Student: The target is a TIGR02301 family protein from Methylobacterium.

Target sequence: MTRGIITIALFSLLGSPLAAQEAPSEPGPPSQAERQRNNAAKLAGLVAFVDASCADLKSDPEKFQMAVTRLGVDPDELTRGDLQLRAKAYTEIYQKDTEASCSRAAETFGASGKAIPGLIVRK

Starting nanobody, numbered sequentially along the chain: EVQLVESGGGLVQPGRSLTLSCAASGFTVSDAWNGWYRQAPGKQRELVAAIGRSGTNYADSVKGRFTISRDNAKNSIYLQMNSLRPEDTALYYCAALVIGSGIKGYWGQGTQVTVSS

The predicted pose of the binder on its target:
């Protein structure tokens, strides 16, 4: 009955014209480009969270810019529109446990971190 | 209120030099990511040079010819452009990315650089 182009598991309902034929109910795996865009938004949400909520930490804007550019994203896209909204959503997730999120950010992205060394530094 | 004001553009012959300046107000340039972008007619805006706390980055087309620098006391960003070529002709924009409770981007109005014989 219901459909749409949306995944049925969690979003089983949204009224679209009934047209007769069922659209594919689940999207395929995200493309590399879409994964990279989502990772850029996640990173933007993290650095904003750290700068706003982690008293002993700050982000490095240059390393942030370099990281998102390597993901194929113009950093300006993170300041508005869909990627900004995704970034804000990630920030809210990190805020649900500020102490743990600050600690993990420092471990993952600190001077000895493996992902982007020095993205997050002590003040 | 944040402002970025570029100056120093003009008409120059190939092989000559120009220095672009960007005066920032409303934020501290040392706390931000700062860059120069350019846009030629009919083309997409492209990053030319960027400067952060720990270093600089350049587009391949300008490496060795262009140098970005920052003067924290004057809250200003500069782009030294040497050995200019006709393909460097573009509107040049100063840009800043400020991280706080969110990511905010700021752009200047642009300054025209025209390289022609």
């Amino acid at each position: 009955m219901t459909r749409g182009i949306i995944t049925i598991a969690l979003f089983s309902l949204l009224g679209s014209p009934l047209a007769a034929q069922e659209a594919p109910s689940e999207p395929g795996p995200p493309s590399q480009a879409e994964r990279q865009r989502n990772n850029a938004a996640k990173l933007a949400g993290l650095v904003a969270f750290v700068d706003a909520s982690c008293a002993d930490l700050k982000s490095d804007p240059e390393k942030f810019q370099m990281a998102v550019t390597r993901l194929g994203v113009d950093p300006d896209e993170l300041t508005r529109g869909d990627l900004q909204l995704r970034a804000k959503a990630y920030t809210e997730i990190y805020q649900k446990d500020t102490e743990a999120s600050c600690s993990r950010a420092a471990e993952t992205f600190g001077a000895s971190g493996k992902a982007i060394p020095g993205l997050i530094v002590r003040k | 209120e944040v402002q970025l004001v570029e100056s120093g553009g003009g008409l120059v012959q190939p092989g000559r030099s120009l220095t672009l300046s960007c005066a920032a107000s409303g934020f501290t340039v040392s706390d931000a990511w700062n860059g120069w972008y350019r846009q030629a007619p009919g083309k997409q805006r492209e990053l030319v040079a960027a400067i952060g706390r720990s270093g600089t980055n350049y587009a391949d087309s300008v490496k060795g010819r262009f140098t970005i620098s920052r003067d924290n006391a004057k809250n200003s960003i500069y782009l030294q452009m040497n050995s200019l070529r006709p393909e460097d002709t573009a509107l040049y924009y100063c840009a800043a990315l400020v991280i706080g409770s969110g990511i905010k981007g700021y752009w200047g109005q642009g300054t025209q650089v025209t390289v022609s014989s």

Tutor: Every structure and change in binding we discuss is predicted, not measured.

Student: With asparagine in place of the binder's Ser101, would binding remain the same?

Tutor: Yes, predicted binding is about the same, and we keep the starting sequence as the working design. Neither version docks reliably, so no contacts can be assigned to this CDR3 position.

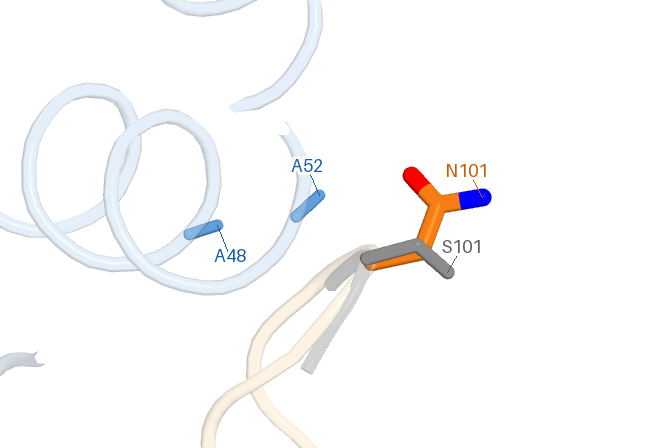
Asparagine (orange) in place of Ser101 (gray), with target Ala48 and Ala52 (blue). Here and below, any dashes link polar atoms that lie close in one sampled model; the text counts only contacts that most of the models share.

Student: Does methionine in place of Ser101 bind worse?

Tutor: Yes, it is predicted to. The side chain is longer and more hydrophobic, but the binder's placement is too uncertain to show why it loses.

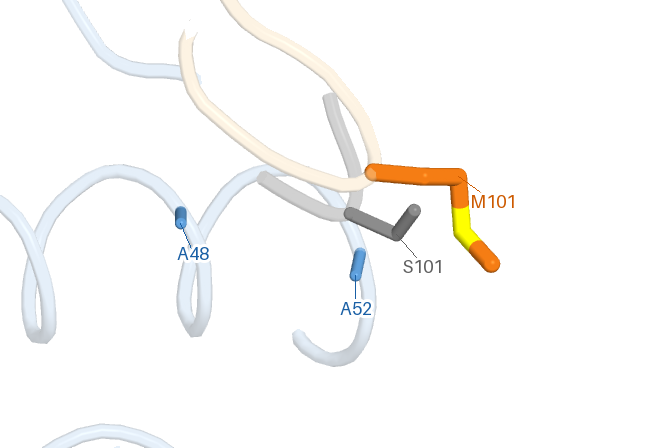
Methionine in place of Ser101, with target Ala48 and Ala52.

Student: Is valine in place of Ser101 likely to gain or lose affinity?

Tutor: It is expected to lose affinity. Valine is branched and has no hydroxyl, though again there is no dependable structure to interpret. Serine stays.

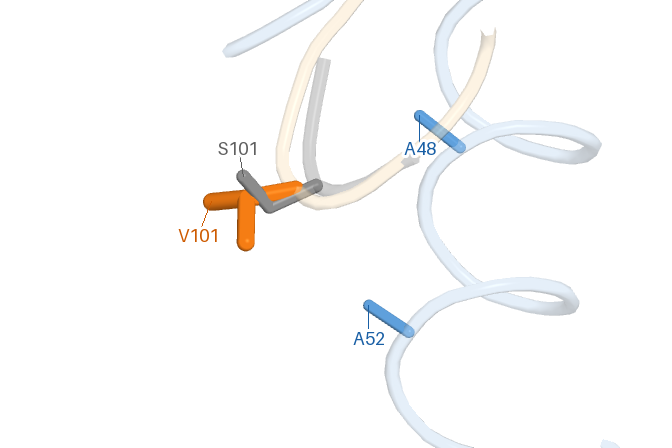
Valine in place of Ser101, with target Ala48 and Ala52.

Student: Would glutamate in place of Arg53 leave binding unchanged?

Tutor: No, computed binding decreases. This reverses a charge in CDR2, but with the docking unsettled, no particular target residue can be blamed.

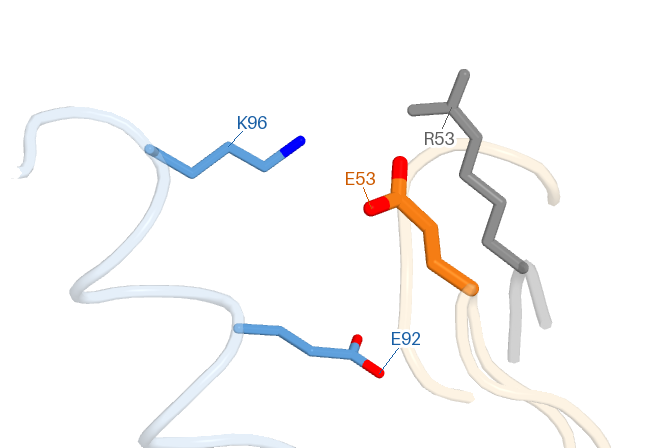
Glutamate in place of Arg53, the old binder overlaid on the new pose, with target Glu92 and Lys96.

Student: Is the mutant with arginine in place of Gly105 going to bind worse?

Tutor: No, far better in the prediction, and the binder now docks convincingly. Where glycine offered no side chain in CDR3, arginine lies against the target's Asp76, forms a salt bridge with it and hydrogen-bonds to the target's Gln65. That charge pairing plausibly anchors the loop. This becomes the working design.

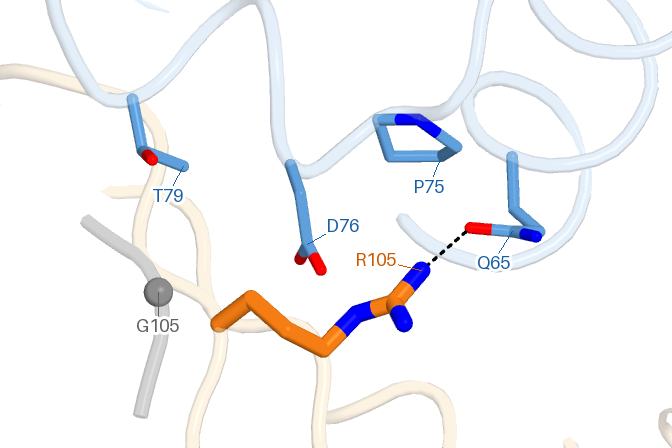
Arginine in place of Gly105, with target Gln65, Pro75, Asp76 and Thr79.

Student: Does affinity rise or fall with phenylalanine in place of Trp33 and alanine in place of Arg105?

Tutor: Predicted affinity falls, so neither is kept. In CDR1, phenylalanine covers the target's Pro61, Glu62 and Gln65, as tryptophan does. Alanine loses the salt bridge and hydrogen bond, only grazing the target's Asp76 and Thr79. That makes it the likelier cause, though this mutant cannot separate the two.

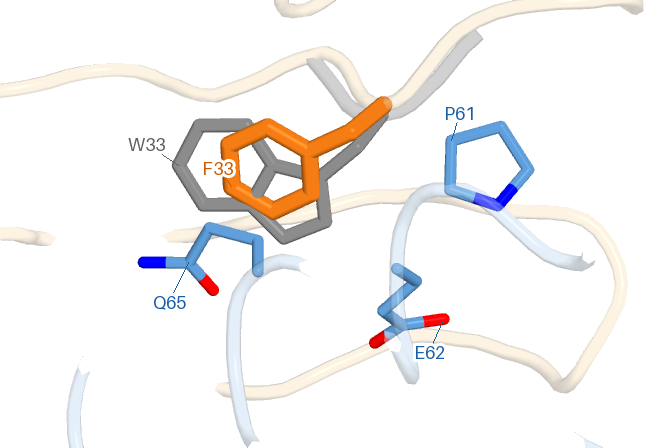
Phenylalanine in place of Trp33, with target Pro61, Glu62 and Gln65.

Student: If histidine in place of Gly55 were the only difference, would binding remain the same?

Tutor: No, modelled binding increases. This CDR2 glycine hardly reaches the target's Glu62, whereas histidine rests against it and adds hydrogen bonding, including through backbone. Elsewhere, binder Asp31 gains a salt bridge to target Lys58, and binder Arg53 no longer holds its like charge near that lysine, although binder Leu97 eases off target Phe64. The improved polar contacts may explain the gain. His55 joins the working design.

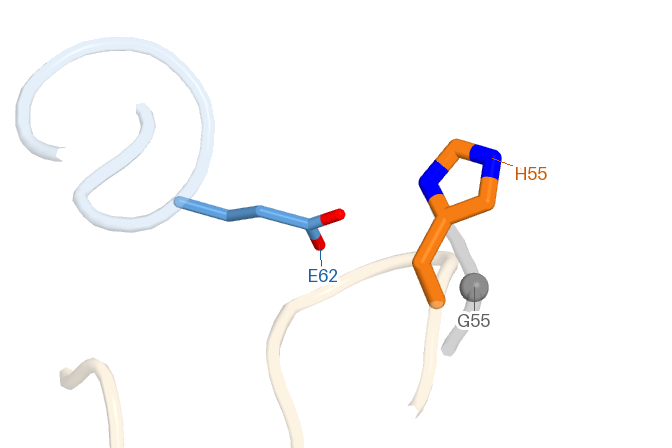
Histidine in place of Gly55, with target Glu62.

Student: Does alanine in place of Arg105, on its own, bind worse?

Tutor: Yes, the prediction is worse. The salt bridge to target Asp76 disappears, as does the one between binder Asp31 and target Lys58. Binder Leu97 settles against target Phe64 and Pro75, apparently without compensating. This isolates the value of Arg105, which stays.

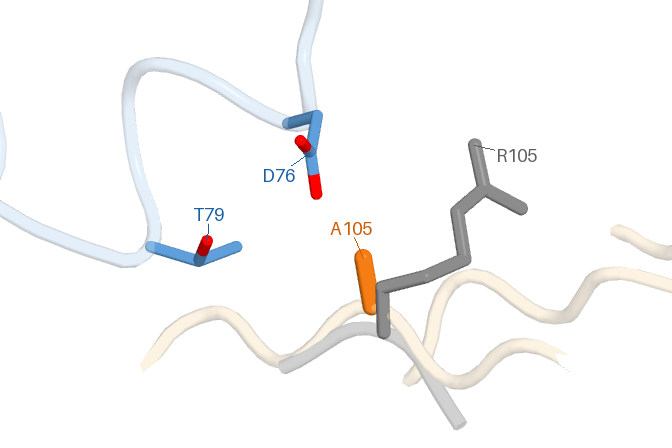
Alanine in place of Arg105, with target Asp76 and Thr79.

Student: How would you assess serine in place of Leu97?

Tutor: Expect a large loss of affinity. This CDR3 leucine only brushes the target's Pro61, Phe64, Gln65, Pro75 and Asp76, yet serine leaves no reliable docking. Such light contacts don't explain so large an effect; perhaps leucine's hydrophobic bulk supports the loop's shape.

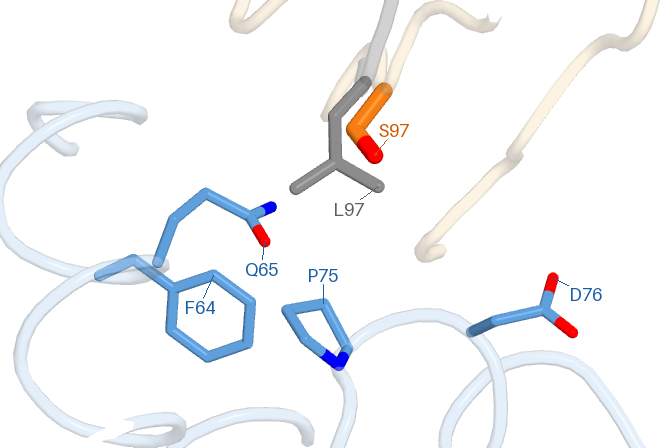
Serine in place of Leu97, with target Phe64, Gln65, Pro75 and Asp76.

Student: Would binding hold steady with serine in place of Arg53 and valine in place of Ile103?

Tutor: No, it is predicted to increase. Serine keeps the backbone hydrogen bond to target Glu62 and adds a hydrogen bond to target Asp60. In CDR3, the smaller valine still meets target Ala44 and Phe64 but gives up Thr79, while binder Leu97 gains packing against target Pro75. Both substitutions enter the working design, and neither can take sole credit.

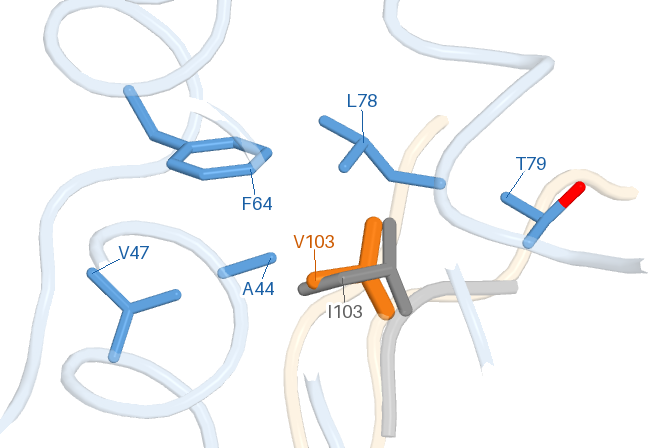
Valine in place of Ile103, with target Ala44, Val47, Phe64, Leu78 and Thr79.

Student: Does asparagine in place of Ser53 bind worse?

Tutor: No, about equally in the model. The backbone bond to target Glu62 survives and the bond to target Asp60 goes, suggesting that the latter contributes little. The working design keeps serine.

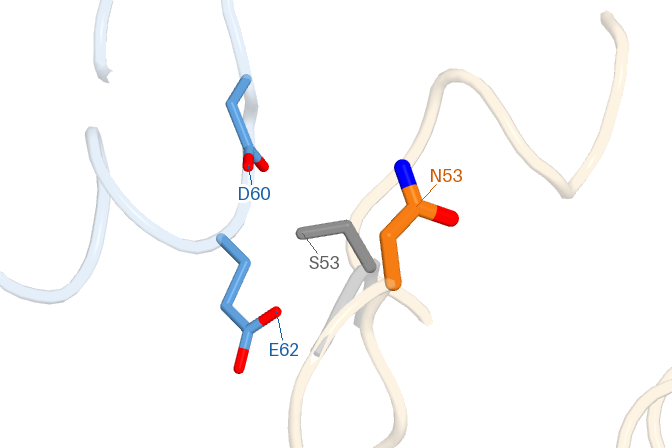
Asparagine in place of Ser53, with target Asp60 and Glu62.

Student: Is a gain or a loss likelier with histidine in place of Gly52 and alanine in place of Leu97?

Tutor: A large loss is predicted, and the binder's placement becomes uncertain. Gly52 in CDR2 just skims target Glu62 and may have no room for a ring. Alanine removes most of the side chain that lay against target Phe64 and Pro75. Either change, or both, could be responsible.

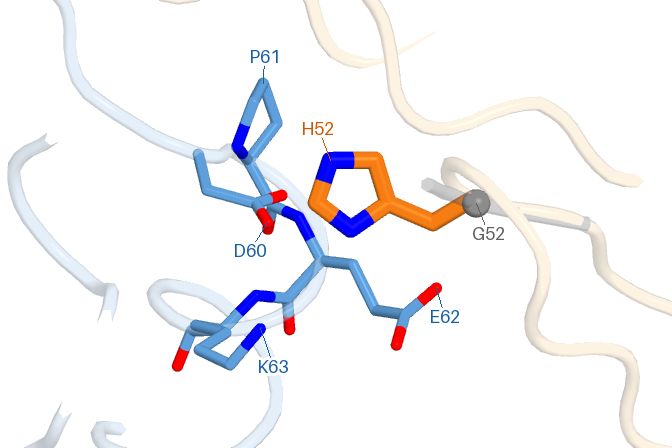
Histidine in place of Gly52, the mutant overlaid on the earlier pose, with target Asp60, Pro61, Glu62 and Lys63.

Student: With methionine in place of Asp31 and arginine in place of Ser53, would binding remain the same?

Tutor: No, computed binding drops sharply. Methionine in CDR1 touches target Lys58 but cannot reproduce aspartate's salt bridge. Arginine keeps the backbone bond to target Glu62 and even forms a salt bridge with target Asp60. The lost Lys58 pairing is a plausible cost, but arginine's bulk or charge may contribute too.

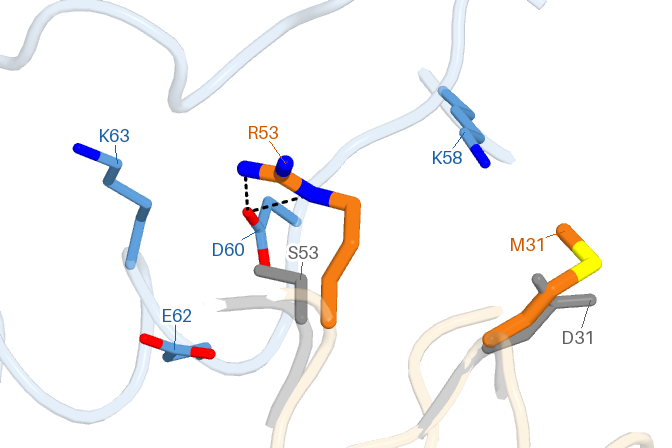
Methionine in place of Asp31 and arginine in place of Ser53, with target Lys58, Asp60, Glu62 and Lys63.

Student: Is leucine in place of Ile99 going to bind worse?

Tutor: Yes, predicted binding is weaker. Both isomers reach from CDR3 to the target's Val47, Pro61 and Phe64, but leucine loses the packing against its Asp51. Binder Asp31 also loses its salt bridge, while binder Val103 picks up target Leu78. Isoleucine's branching seems to fit this patch better.

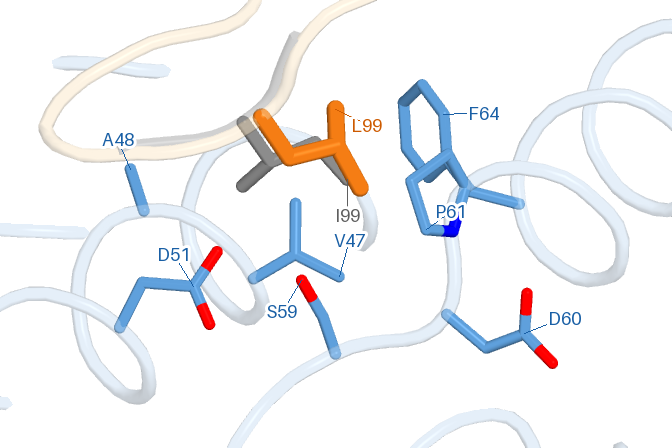
Leucine in place of Ile99, with target Val47, Asp51, Pro61 and Phe64.

Student: Should tyrosine in place of Gly100 gain or lose affinity?

Tutor: It is expected to lose a great deal. This CDR3 glycine sits lightly against the target helix bearing Ala48, Asp51 and Ala52. Tyrosine leans on that Asp51, and binder Ile99 no longer does. New hydrogen bonds from binder Ser53 and Ser54 to target Glu62, and packing of binder Leu97 against target Gln65, don't rescue it. The ring may shift the binder, or the loop may need glycine's flexibility.

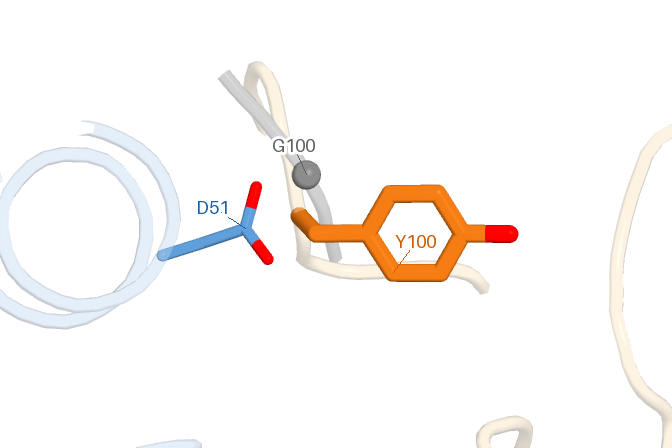
Tyrosine in place of Gly100, with target Asp51.

Student: Would valine in place of Leu97 leave binding as it is?

Tutor: No, modelled binding falls steeply, with no trustworthy docking left. Valine is hydrophobic but shorter, so it may not reach target Phe64 and Pro75. Taken with the serine mutant, this suggests that leucine's size and shape matter.

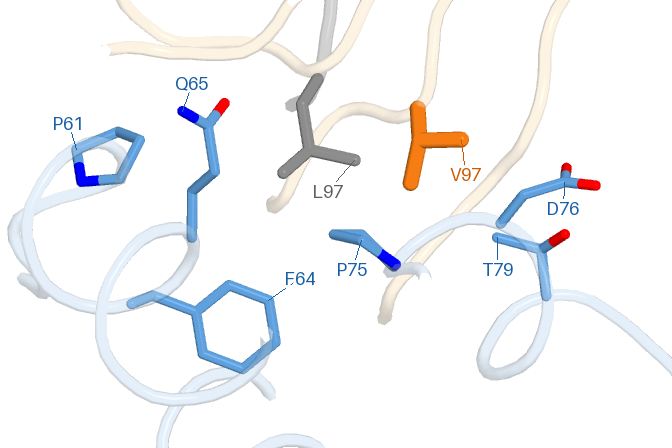
Valine in place of Leu97, with target Pro61, Phe64, Gln65 and Pro75.

Student: Does the mutant with methionine in place of Ala32 and lysine in place of Arg105 bind worse?

Tutor: Yes, far worse by prediction, and it cannot be placed reliably. Ala32 in CDR1 only just meets target Pro61, so methionine may crowd that spot. Lysine keeps the positive charge but lacks the flat guanidinium group that arginine offers target Asp76. Their effects cannot be separated, and neither is kept.

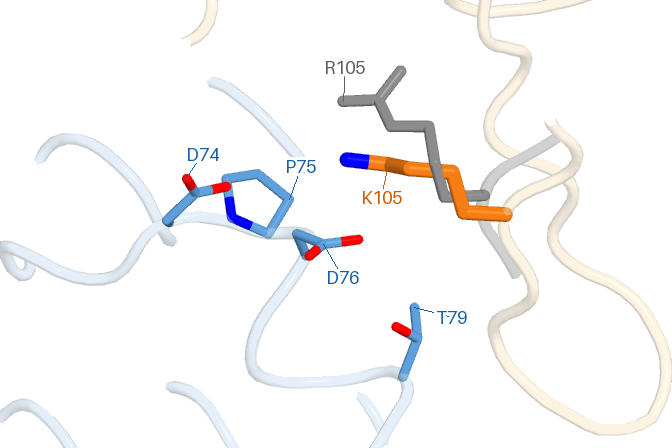
Lysine in place of Arg105, with target Asp74, Pro75, Asp76 and Thr79.

Student: Which design is best overall?

Tutor: The working design carrying Ser53, His55, Val103 and Arg105. It has a confidently modelled interface and is predicted to bind far better than the start.

Final sequence: EVQLVESGGGLVQPGRSLTLSCAASGFTVSDAWNGWYRQAPGKQRELVAAIGSSHTNYADSVKGRFTISRDNAKNSIYLQMNSLRPEDTALYYCAALVIGSGVKRYWGQGTQVTVSS

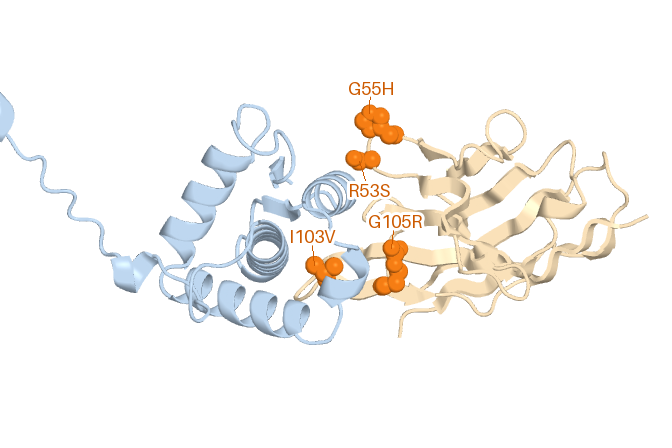
The final complex, target pale blue and binder pale orange, with side chains that differ from the start as orange spheres.

Student: What does this target want from a binder?

Tutor: The predictions favor a hydrophobic CDR3 patch flanked by complementary charges. The binder's Leu97, Ile99 and Val103 gather around target Phe64, while its aromatic Trp33 covers target Pro61, Glu62 and Gln65. Binder Arg105 pairs with target Asp76, and binder Asp31 with target Lys58. In CDR2, they favor hydrogen bonding to target Glu62, through His55 and through backbone bonds at Ser54 and a small polar residue at 53, either serine or asparagine.

They disfavor shrinking the binder's Leu97, changing the branching of Ile99, putting a large ring at Gly100 or trimming Arg105 to alanine. Even a conservative substitution in that hydrophobic patch can cost predicted affinity.